# Fitting a nanobody to an acidic helix and loop surface

How does a binder grip a surface that mixes negative charge, small nonpolar patches and exposed backbone? Carboxylates are costly to bury without a partner, nonpolar patches need a close fit, and backbone hydrogen bonds demand precise geometry. This is the problem posed by a carrier domain-containing protein from Methylobacterium variabile, whose sequence here may represent a single domain.

Target sequence: MTEDAVLAELGPLFEEIFGEPIALSPGLTAEDVEGWDSTRMIEIIVAVEAHFRITLTTREVDGLRSVGDLAAVIVRRSAGRLTGG

Starting nanobody: QVQLVESGGGLVQAGDSLRLSCAASGRTDSIGAVAWFRQAPGKEREFVAAINWIYGSTYYADSVRGRFTISKDNAKNTVNLRMNSLKSEDTAIYYCAALPLGRGTSLYPASAYDYWGQGTQVTVSS

A model of the two together, with the target as the first chain:
């Protein structure tokens, strides 16, 4: 799964969490999105883990700086899941 | 830096279909999203539909969901609004608008959009 494909799937997840559609792009940070606090971050991580059927570590979550970083971690975790090995 | 030109408006009867086009030119690599807004006489500009320029995610106002379809033609840098089952309530000037790449704003408010076309009139008679 590519980063672009992941970003396209993140749109609906963010819409559900924020209550409205958000203009996502790879360089976007939490500071660029009104209302993206630690509570929203937890909601985002929970939704991502459920939707993509992956688990992120605390270190990975703490290291996220942008929506592009999130997409990259999702790609890595999804690829590990798909390769089985 | 981004220019938007709408076309395809006109006079139609209720129940008809119409297709609007929005041609983008200039710094199209700096577009994050494109939306259609409409303004009826004496009313505020209202959100109709939007598409993420890069990823193609689409969004619709409840009043048009199921009747209108927004799409992007990547080869032509054109965003289309196919409007089916038109009603007299759809009569308005339709505007194309572009939101710059890199903003994490809602797609709904007109104030999120920096670039605007001049508008195209859609009139639906009963």
């Amino acid at each position: 799964m590519t980063e672009d494909a992941v970003l396209a799937e993140l749109g609906p997840l963010f819409e559900e969490i924020f209550g409205e559609p958000i203009a996502l792009s790879p360089g976007l940070t939490a500071e660029d999105v009104e209302g993206w606090d630690s509570t929203r971050m937890i909601e985002i991580i929970v939704a991502v883990e459920a939707h993509f059927r992956i688990t992120l570590t605390t270190r990975e979550v703490d290291g996220l700086r942008s929506v592009g970083d999130l997409a990259a971690v999702i790609v890595r975790r999804s690829a590990g899941r798909l390769t089985g090995g | 830096q981004v220019q938007l030109v709408e076309s395809g408006g006109g006079l139609v009867q209720a129940g008809d279909s119409l297709r609007l086009s929005c041609a983008a030119s200039g710094r199209t690599d700096s577009i994050g999203a494109v939306a259609w807004f409409r303004q009826a006489p004496g009313k505020e500009r209202e959100f109709v539909a939007a598409i993420n320029w890069i990823y193609g995610s689409t969004y619709y106002a409840d009043s048009v969901r199921g009747r209108f379809t927004i799409s992007k033609d990547n080869a032509k840098n054109t965003v289309n609004l196919r409007m089916n089952s038109l009603k007299s309530e759809d009569t308005a000037i339709y505007y194309c608008a572009a939101l710059p790449l890199g903003r994490g704003t809602s797609l709904y408010p007109a104030s999120a959009y920096d670039y605007w076309g001049q508008g195209t009139q859609v009139t639906v008679s009963s």

Nothing here is measured: all structures and outcomes come from computational prediction. Residues are numbered sequentially along each chain, without an antibody numbering scheme.

The starting nanobody binds in the model through two of its loops. In CDR2, Y55 rests on target D4, L7, A8 and P26, Y59 lies against target E15 and P21, and N52 hydrogen-bonds to the backbone of target L24. In CDR3, T105 and L107 pair backbone to backbone with target A23 and P21, respectively. Binder S106 hydrogen-bonds to target E20, while L99 and Y108 add packing along the same target loop.

Each round mutates the current lead, the best nanobody so far, and is judged against it.

## CDR2 and CDR3 at the target surface

Round 1. Are S to W at position 57, R to I at 103, T to F at 105 and L to Y at 107 together expected to increase binding, decrease it or leave it unchanged?

Prediction: Decreased, by a large margin. S57 and R103 only graze the target, but T105 and L107 pair with its backbone. Aromatic rings may crowd that pairing, although the variant has no reliable modelled pose in which to check. The starting design remains the lead.

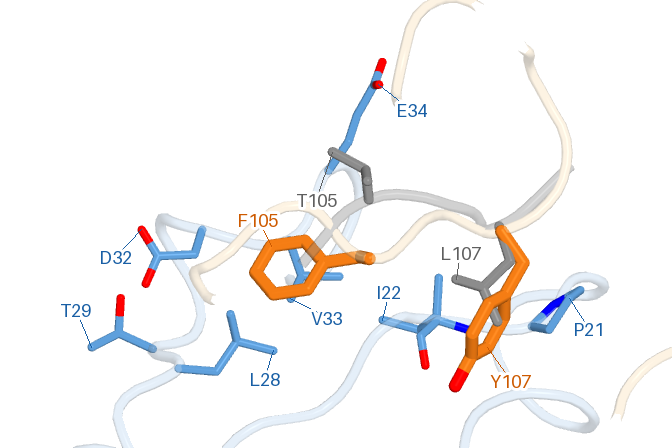
T to F at 105 and L to Y at 107, overlaid on the lead's pose near target P21, I22 and V33, with old side chains gray, new ones orange and target residues blue. Here and below, any dashes link polar atoms that lie close in one sampled model; some don't hold up in repeat predictions, and the text doesn't count them.

Round 2. How do Y to S at position 55, S to L at 57, L to F at 101 and Y to L at 108 change affinity?

Prediction: They probably lower it sharply. Serine cannot cover target L7 and A8 as Y55 does, and the ring against target E20 and P21 also goes. Larger side chains at the lightly touching positions 57 and 101 evidently do not compensate, and no convincing complex emerges.

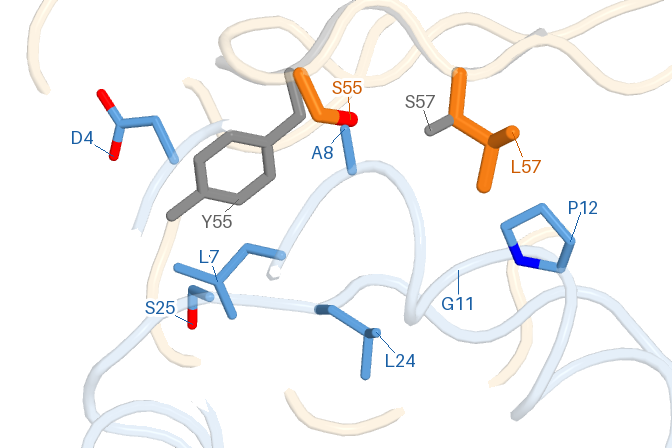
Y to S at 55 and S to L at 57, overlaid on the lead's pose near target D4, L7 and A8.

Round 3. Does a variant with Y to L at position 59, L to E at 99, L to E at 101 and G to P at 102 gain or lose affinity?

Prediction: It loses a great deal. Y59 packs against target E15 and P21, and L99 against target A23, while positions 101 and 102 skim target S25. Adding carboxylates near an acidic target and stiffening CDR3 are both plausible costs, but the variant cannot be placed reliably and no single mutation can be blamed.

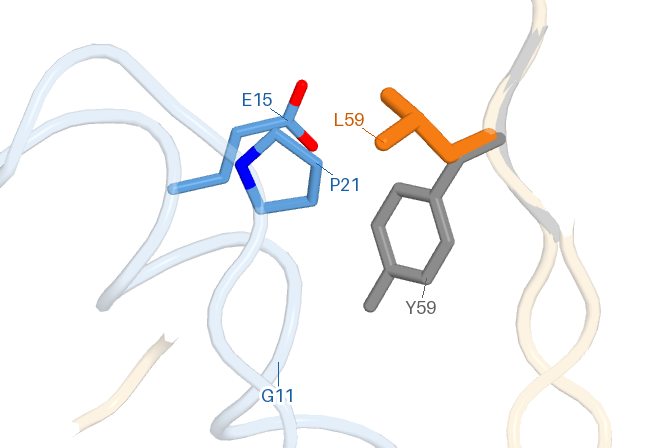
Y to L at 59, overlaid on the lead's pose beside target G11, E15 and P21.

## CDR3 along the target loop

Round 4. Would the nanobody bind better or worse after Y to L at position 108?

Prediction: Worse, apparently, though the drop is less severe than the earlier ones. Y108 lies across target E20 and P21, and aromatic faces pack well on proline rings. Leucine may supply too little of that surface in this design, whose pose becomes uncertain.

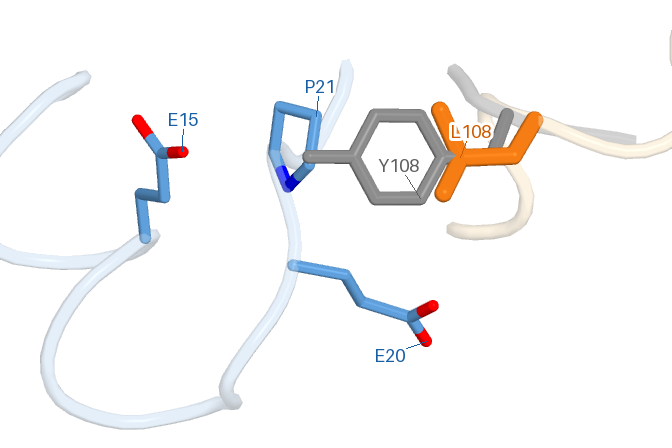
Y to L at 108, overlaid on the lead's pose near target E15, E20 and P21.

Round 5. Is the effect of R to F at position 103 best classified as increased, decreased or unchanged binding?

Prediction: Greatly decreased, with no dependable pose. R103 only brushes target A23 and L28, so its contacts do not explain the loss. Its positive charge may help near an acidic target, or it may support the shape of CDR3.

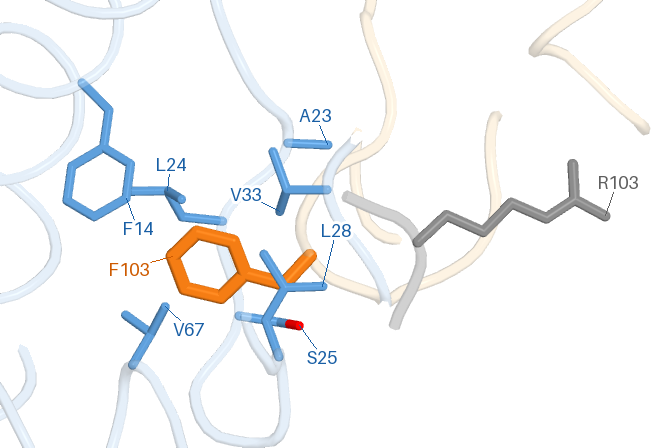
R to F at 103, overlaid on the lead's pose near target A23, L28 and V33.

Round 6. How does G to P at position 104 change affinity?

Prediction: It probably lowers it steeply. G104 sits lightly against target I22, A23, L28, D32 and V33. Proline adds bulk and restricts the backbone, so the loop may no longer fit there, and the model finds no settled arrangement.

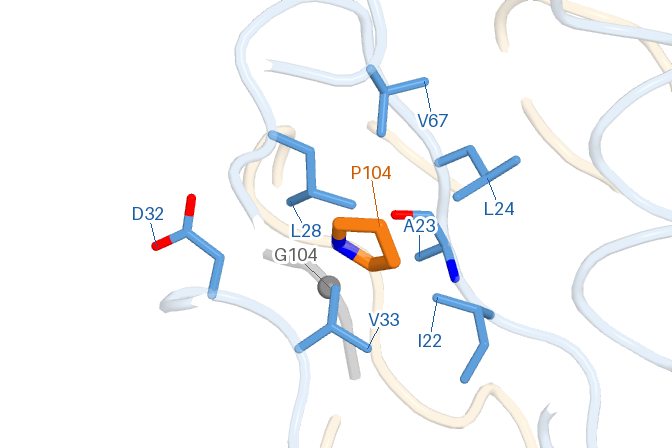
G to P at 104, overlaid on the lead's pose among target I22, A23, L28, D32 and V33.

## The helix patch and the loop edge

Round 7. Is affinity gained or lost with Y to D at position 55, R to S at 103, L to M at 107 and Y to L at 108?

Prediction: Much of it is lost, and the pose is unresolved. Aspartate replaces a ring that packs on target D4, L7 and A8, inviting repulsion from D4. The variant also gives up the charge at 103 and alters both side chains of CDR3 that pack on target P21, so the causes are entangled.

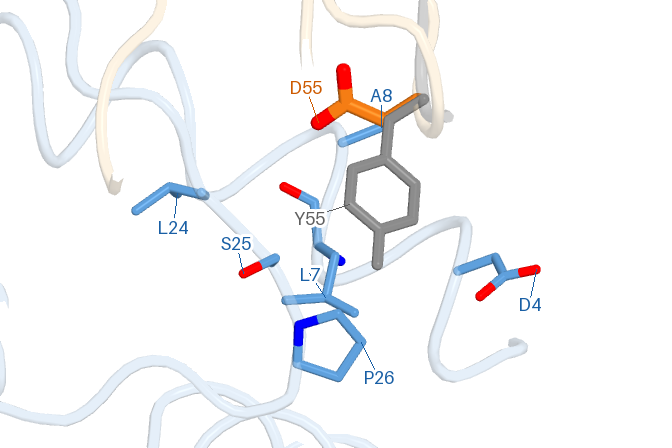
Y to D at 55, overlaid on the lead's pose beside target D4, L7, A8 and P26.

Round 8. Would binding be better or worse after N to V at position 52, Y to H at 55, Y to N at 59 and Y to A at 108?

Prediction: Far worse. Valine's side chain cannot reproduce the hydrogen bond from N52 to the backbone of target L24, and the tyrosines covering the target's helix patch and P21 all shrink. These combined losses may be why no credible complex is found.

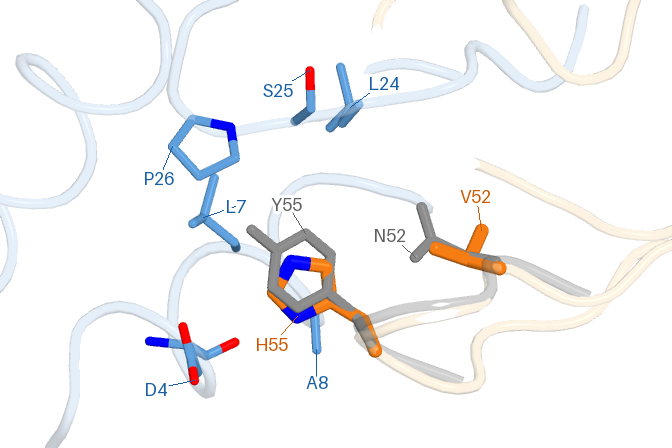
Y to H at 55 and N to V at 52, overlaid on the lead's pose near target L7, A8 and L24.

Round 9. Do N to R at position 52, Y to R at 59, T to L at 105 and Y to I at 108 increase binding, decrease it or leave it unchanged?

Prediction: Binding is strongly decreased. Arginines might seem suited to an acidic surface, but they replace a short hydrogen-bonding group at target L24 and a ring on target E15 and P21. The other mutations sit at target A23 and P21. With the pose in doubt, the inference is only that added positive charge is not enough.

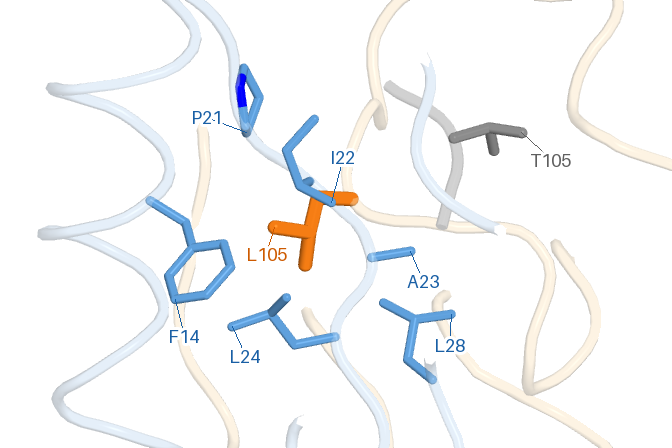
T to L at 105, overlaid on the lead's pose near target I22, A23 and L24.

Round 10. How do Y to H at position 59, L to Y at 99, T to F at 105 and S to R at 106 change affinity?

Prediction: They probably lower it greatly. Arginine could in principle pair with target E20, but it is much longer than the serine bonded there. Rings at 99 and 105 may crowd target A23, while histidine offers target P21 less surface. No trustworthy pose distinguishes these possibilities.

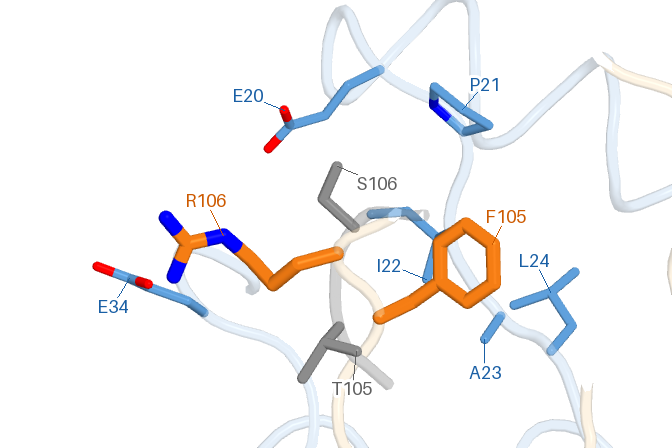
T to F at 105 and S to R at 106, overlaid on the lead's pose near target E20, P21 and A23.

## The binder loops around target A23 and L24

Round 11. Does the variant with G to H at position 104 gain or lose affinity?

Prediction: It loses heavily, and its placement is uncertain. Histidine leaves the backbone freer than proline does, yet also fares badly. This suggests that the space by target I22, L28 and V33 is tight, or that the loop needs a conformation mainly open to glycine.

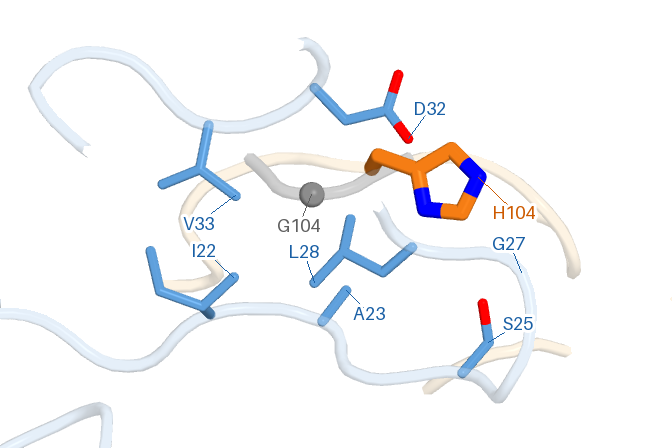
G to H at 104, with target I22, A23, L28, D32 and V33.

Round 12. Would the nanobody bind better or worse after Y to W at position 55, T to D at 105, S to D at 106 and L to F at 107?

Prediction: Much worse, apparently, with no secure pose. Aspartate at 106 puts a negative charge where serine hydrogen-bonds to target E20, and 105 adds another next door. Larger rings at the helix patch and target P21 may also fit poorly, but neither is tested alone. The starting design is still the lead.

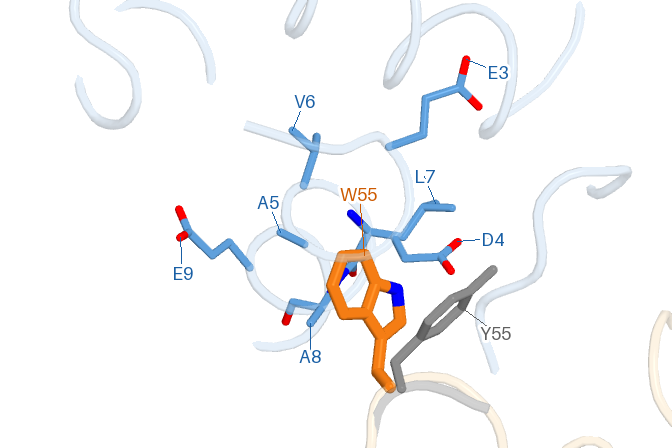
Y to W at 55, overlaid on the lead's pose against target D4, L7 and A8.

Round 13. Are A to Y at position 33, Y to Q at 55, T to N at 105 and Y to L at 108 together expected to increase binding, decrease it or leave it unchanged?

Prediction: Increased, by a large margin. In CDR1, A33 makes no steady contact, whereas Y33 packs on target A23 and hydrogen-bonds to the backbone of target L24. N105 preserves the backbone pairing with target A23. Binder G102 gains a backbone hydrogen bond to target S25, while N52 loses its bond to target L24.

Q55 retains only target D4 and A8, and L108 only target P21. Since L108 alone is unfavorable in round 4, the new reach of Y33 is an appealing explanation, but no variant isolates it. All four mutations carry forward into the new lead.

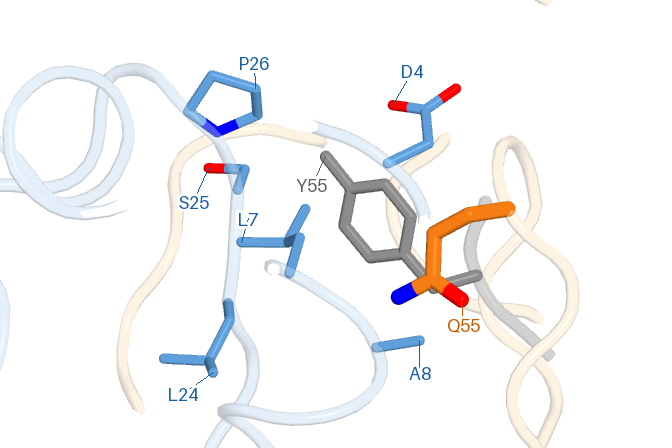
Y to Q at 55, with target D4, L7, A8 and P26.

Round 14. How does G to Q at position 104 change the affinity of the current lead?

Prediction: It probably lowers it sharply. G104 still skims target I22, L28 and V33, and even a flexible polar replacement leaves the complex poorly defined. As with proline and histidine, limited room or a need for glycine's backbone freedom would fit. The mutation is dropped.

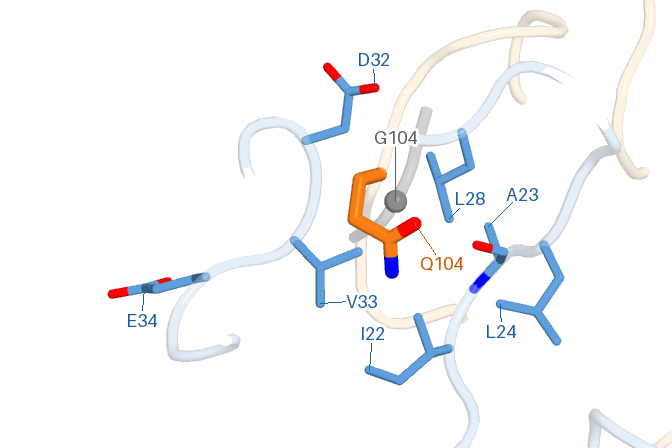
G to Q at 104, overlaid on the lead's pose near target I22, L28, D32 and V33.

Round 15. Does the variant with R to S at position 103 gain or lose affinity?

Prediction: It loses a great deal, and cannot be positioned with confidence. The faint contacts of R103 with target A23 and L28 again offer little explanation. Small polar serine and bulky phenylalanine both remove the positive charge, which is consistent with an electrostatic role. R103 stays.

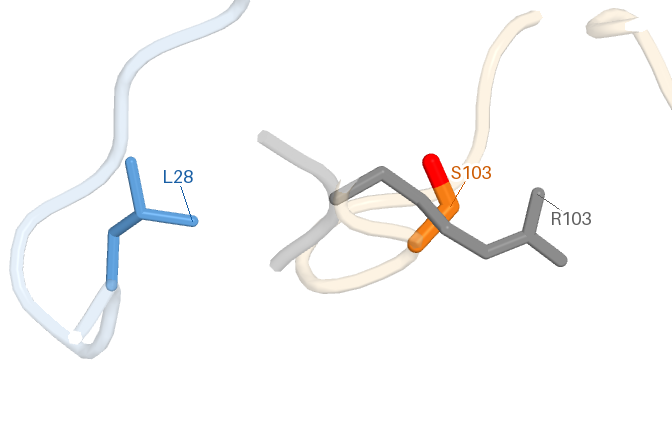
R to S at 103, overlaid on the lead's pose beside target L28.

Round 16. Would the nanobody bind better or worse after Q to F at position 55?

Prediction: Better, by a clear though smaller margin than in round 13. F55 keeps the contacts with target D4 and A8 and adds target L7 and L24, so a nonpolar ring appears to suit this patch better than an amide. Binder Y33 now also packs on target L24, and N52 recovers its hydrogen bond to that residue's backbone, while the bond from G102 to target S25 disappears. This variant becomes the lead.

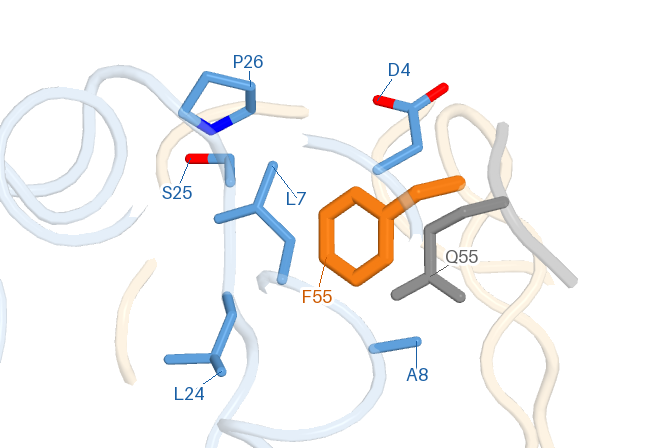
Q to F at 55, with target D4, L7, A8 and L24.

## The whole interface

The best design is the round 16 variant, predicted to bind far better than the start and modelled with a confident interface. It carries A to Y at position 33, Y to F at 55, T to N at 105 and Y to L at 108.

Final nanobody: QVQLVESGGGLVQAGDSLRLSCAASGRTDSIGYVAWFRQAPGKEREFVAAINWIFGSTYYADSVRGRFTISKDNAKNTVNLRMNSLKSEDTAIYYCAALPLGRGNSLLPASAYDYWGQGTQVTVSS

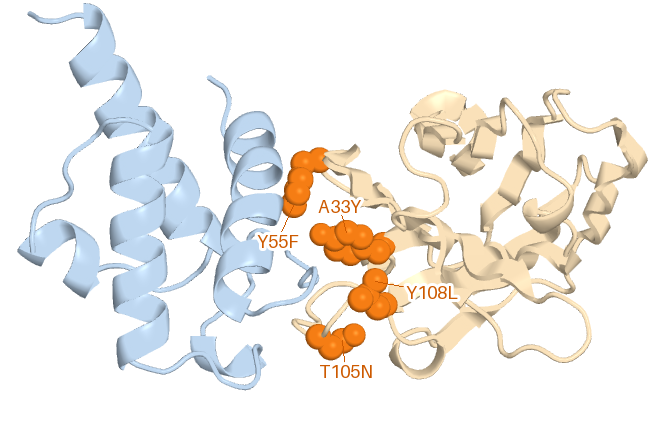
The whole final complex, with the target pale blue, the binder pale orange and side chains that differ from the start shown as orange spheres.

The predictions favor a binder that follows the target loop from E20 to L24 while covering the neighboring helix. Binder N105 and L107 pair with the loop's backbone, Y33 and N52 hydrogen-bond to the backbone of target L24, and a small hydroxyl side chain at 106 meets target E20. Nonpolar side chains at 99, 107 and 108 cover target A23 and P21, although leucine at 108 succeeds only alongside other mutations.

On the helix side, the predictions favor phenylalanine over glutamine at binder position 55, against target L7 and A8, with S57 also packing on A8. Binder Y59 supplies both a ring for target P21 and a hydrogen bond to target E15.

They also favor keeping R103 and G104, whose light contacts understate how poorly every tested replacement fares. Added carboxylates and bulky groups at 105 to 107 appear only in unfavorable combinations, so these are best avoided, though the evidence against any one of them is weaker.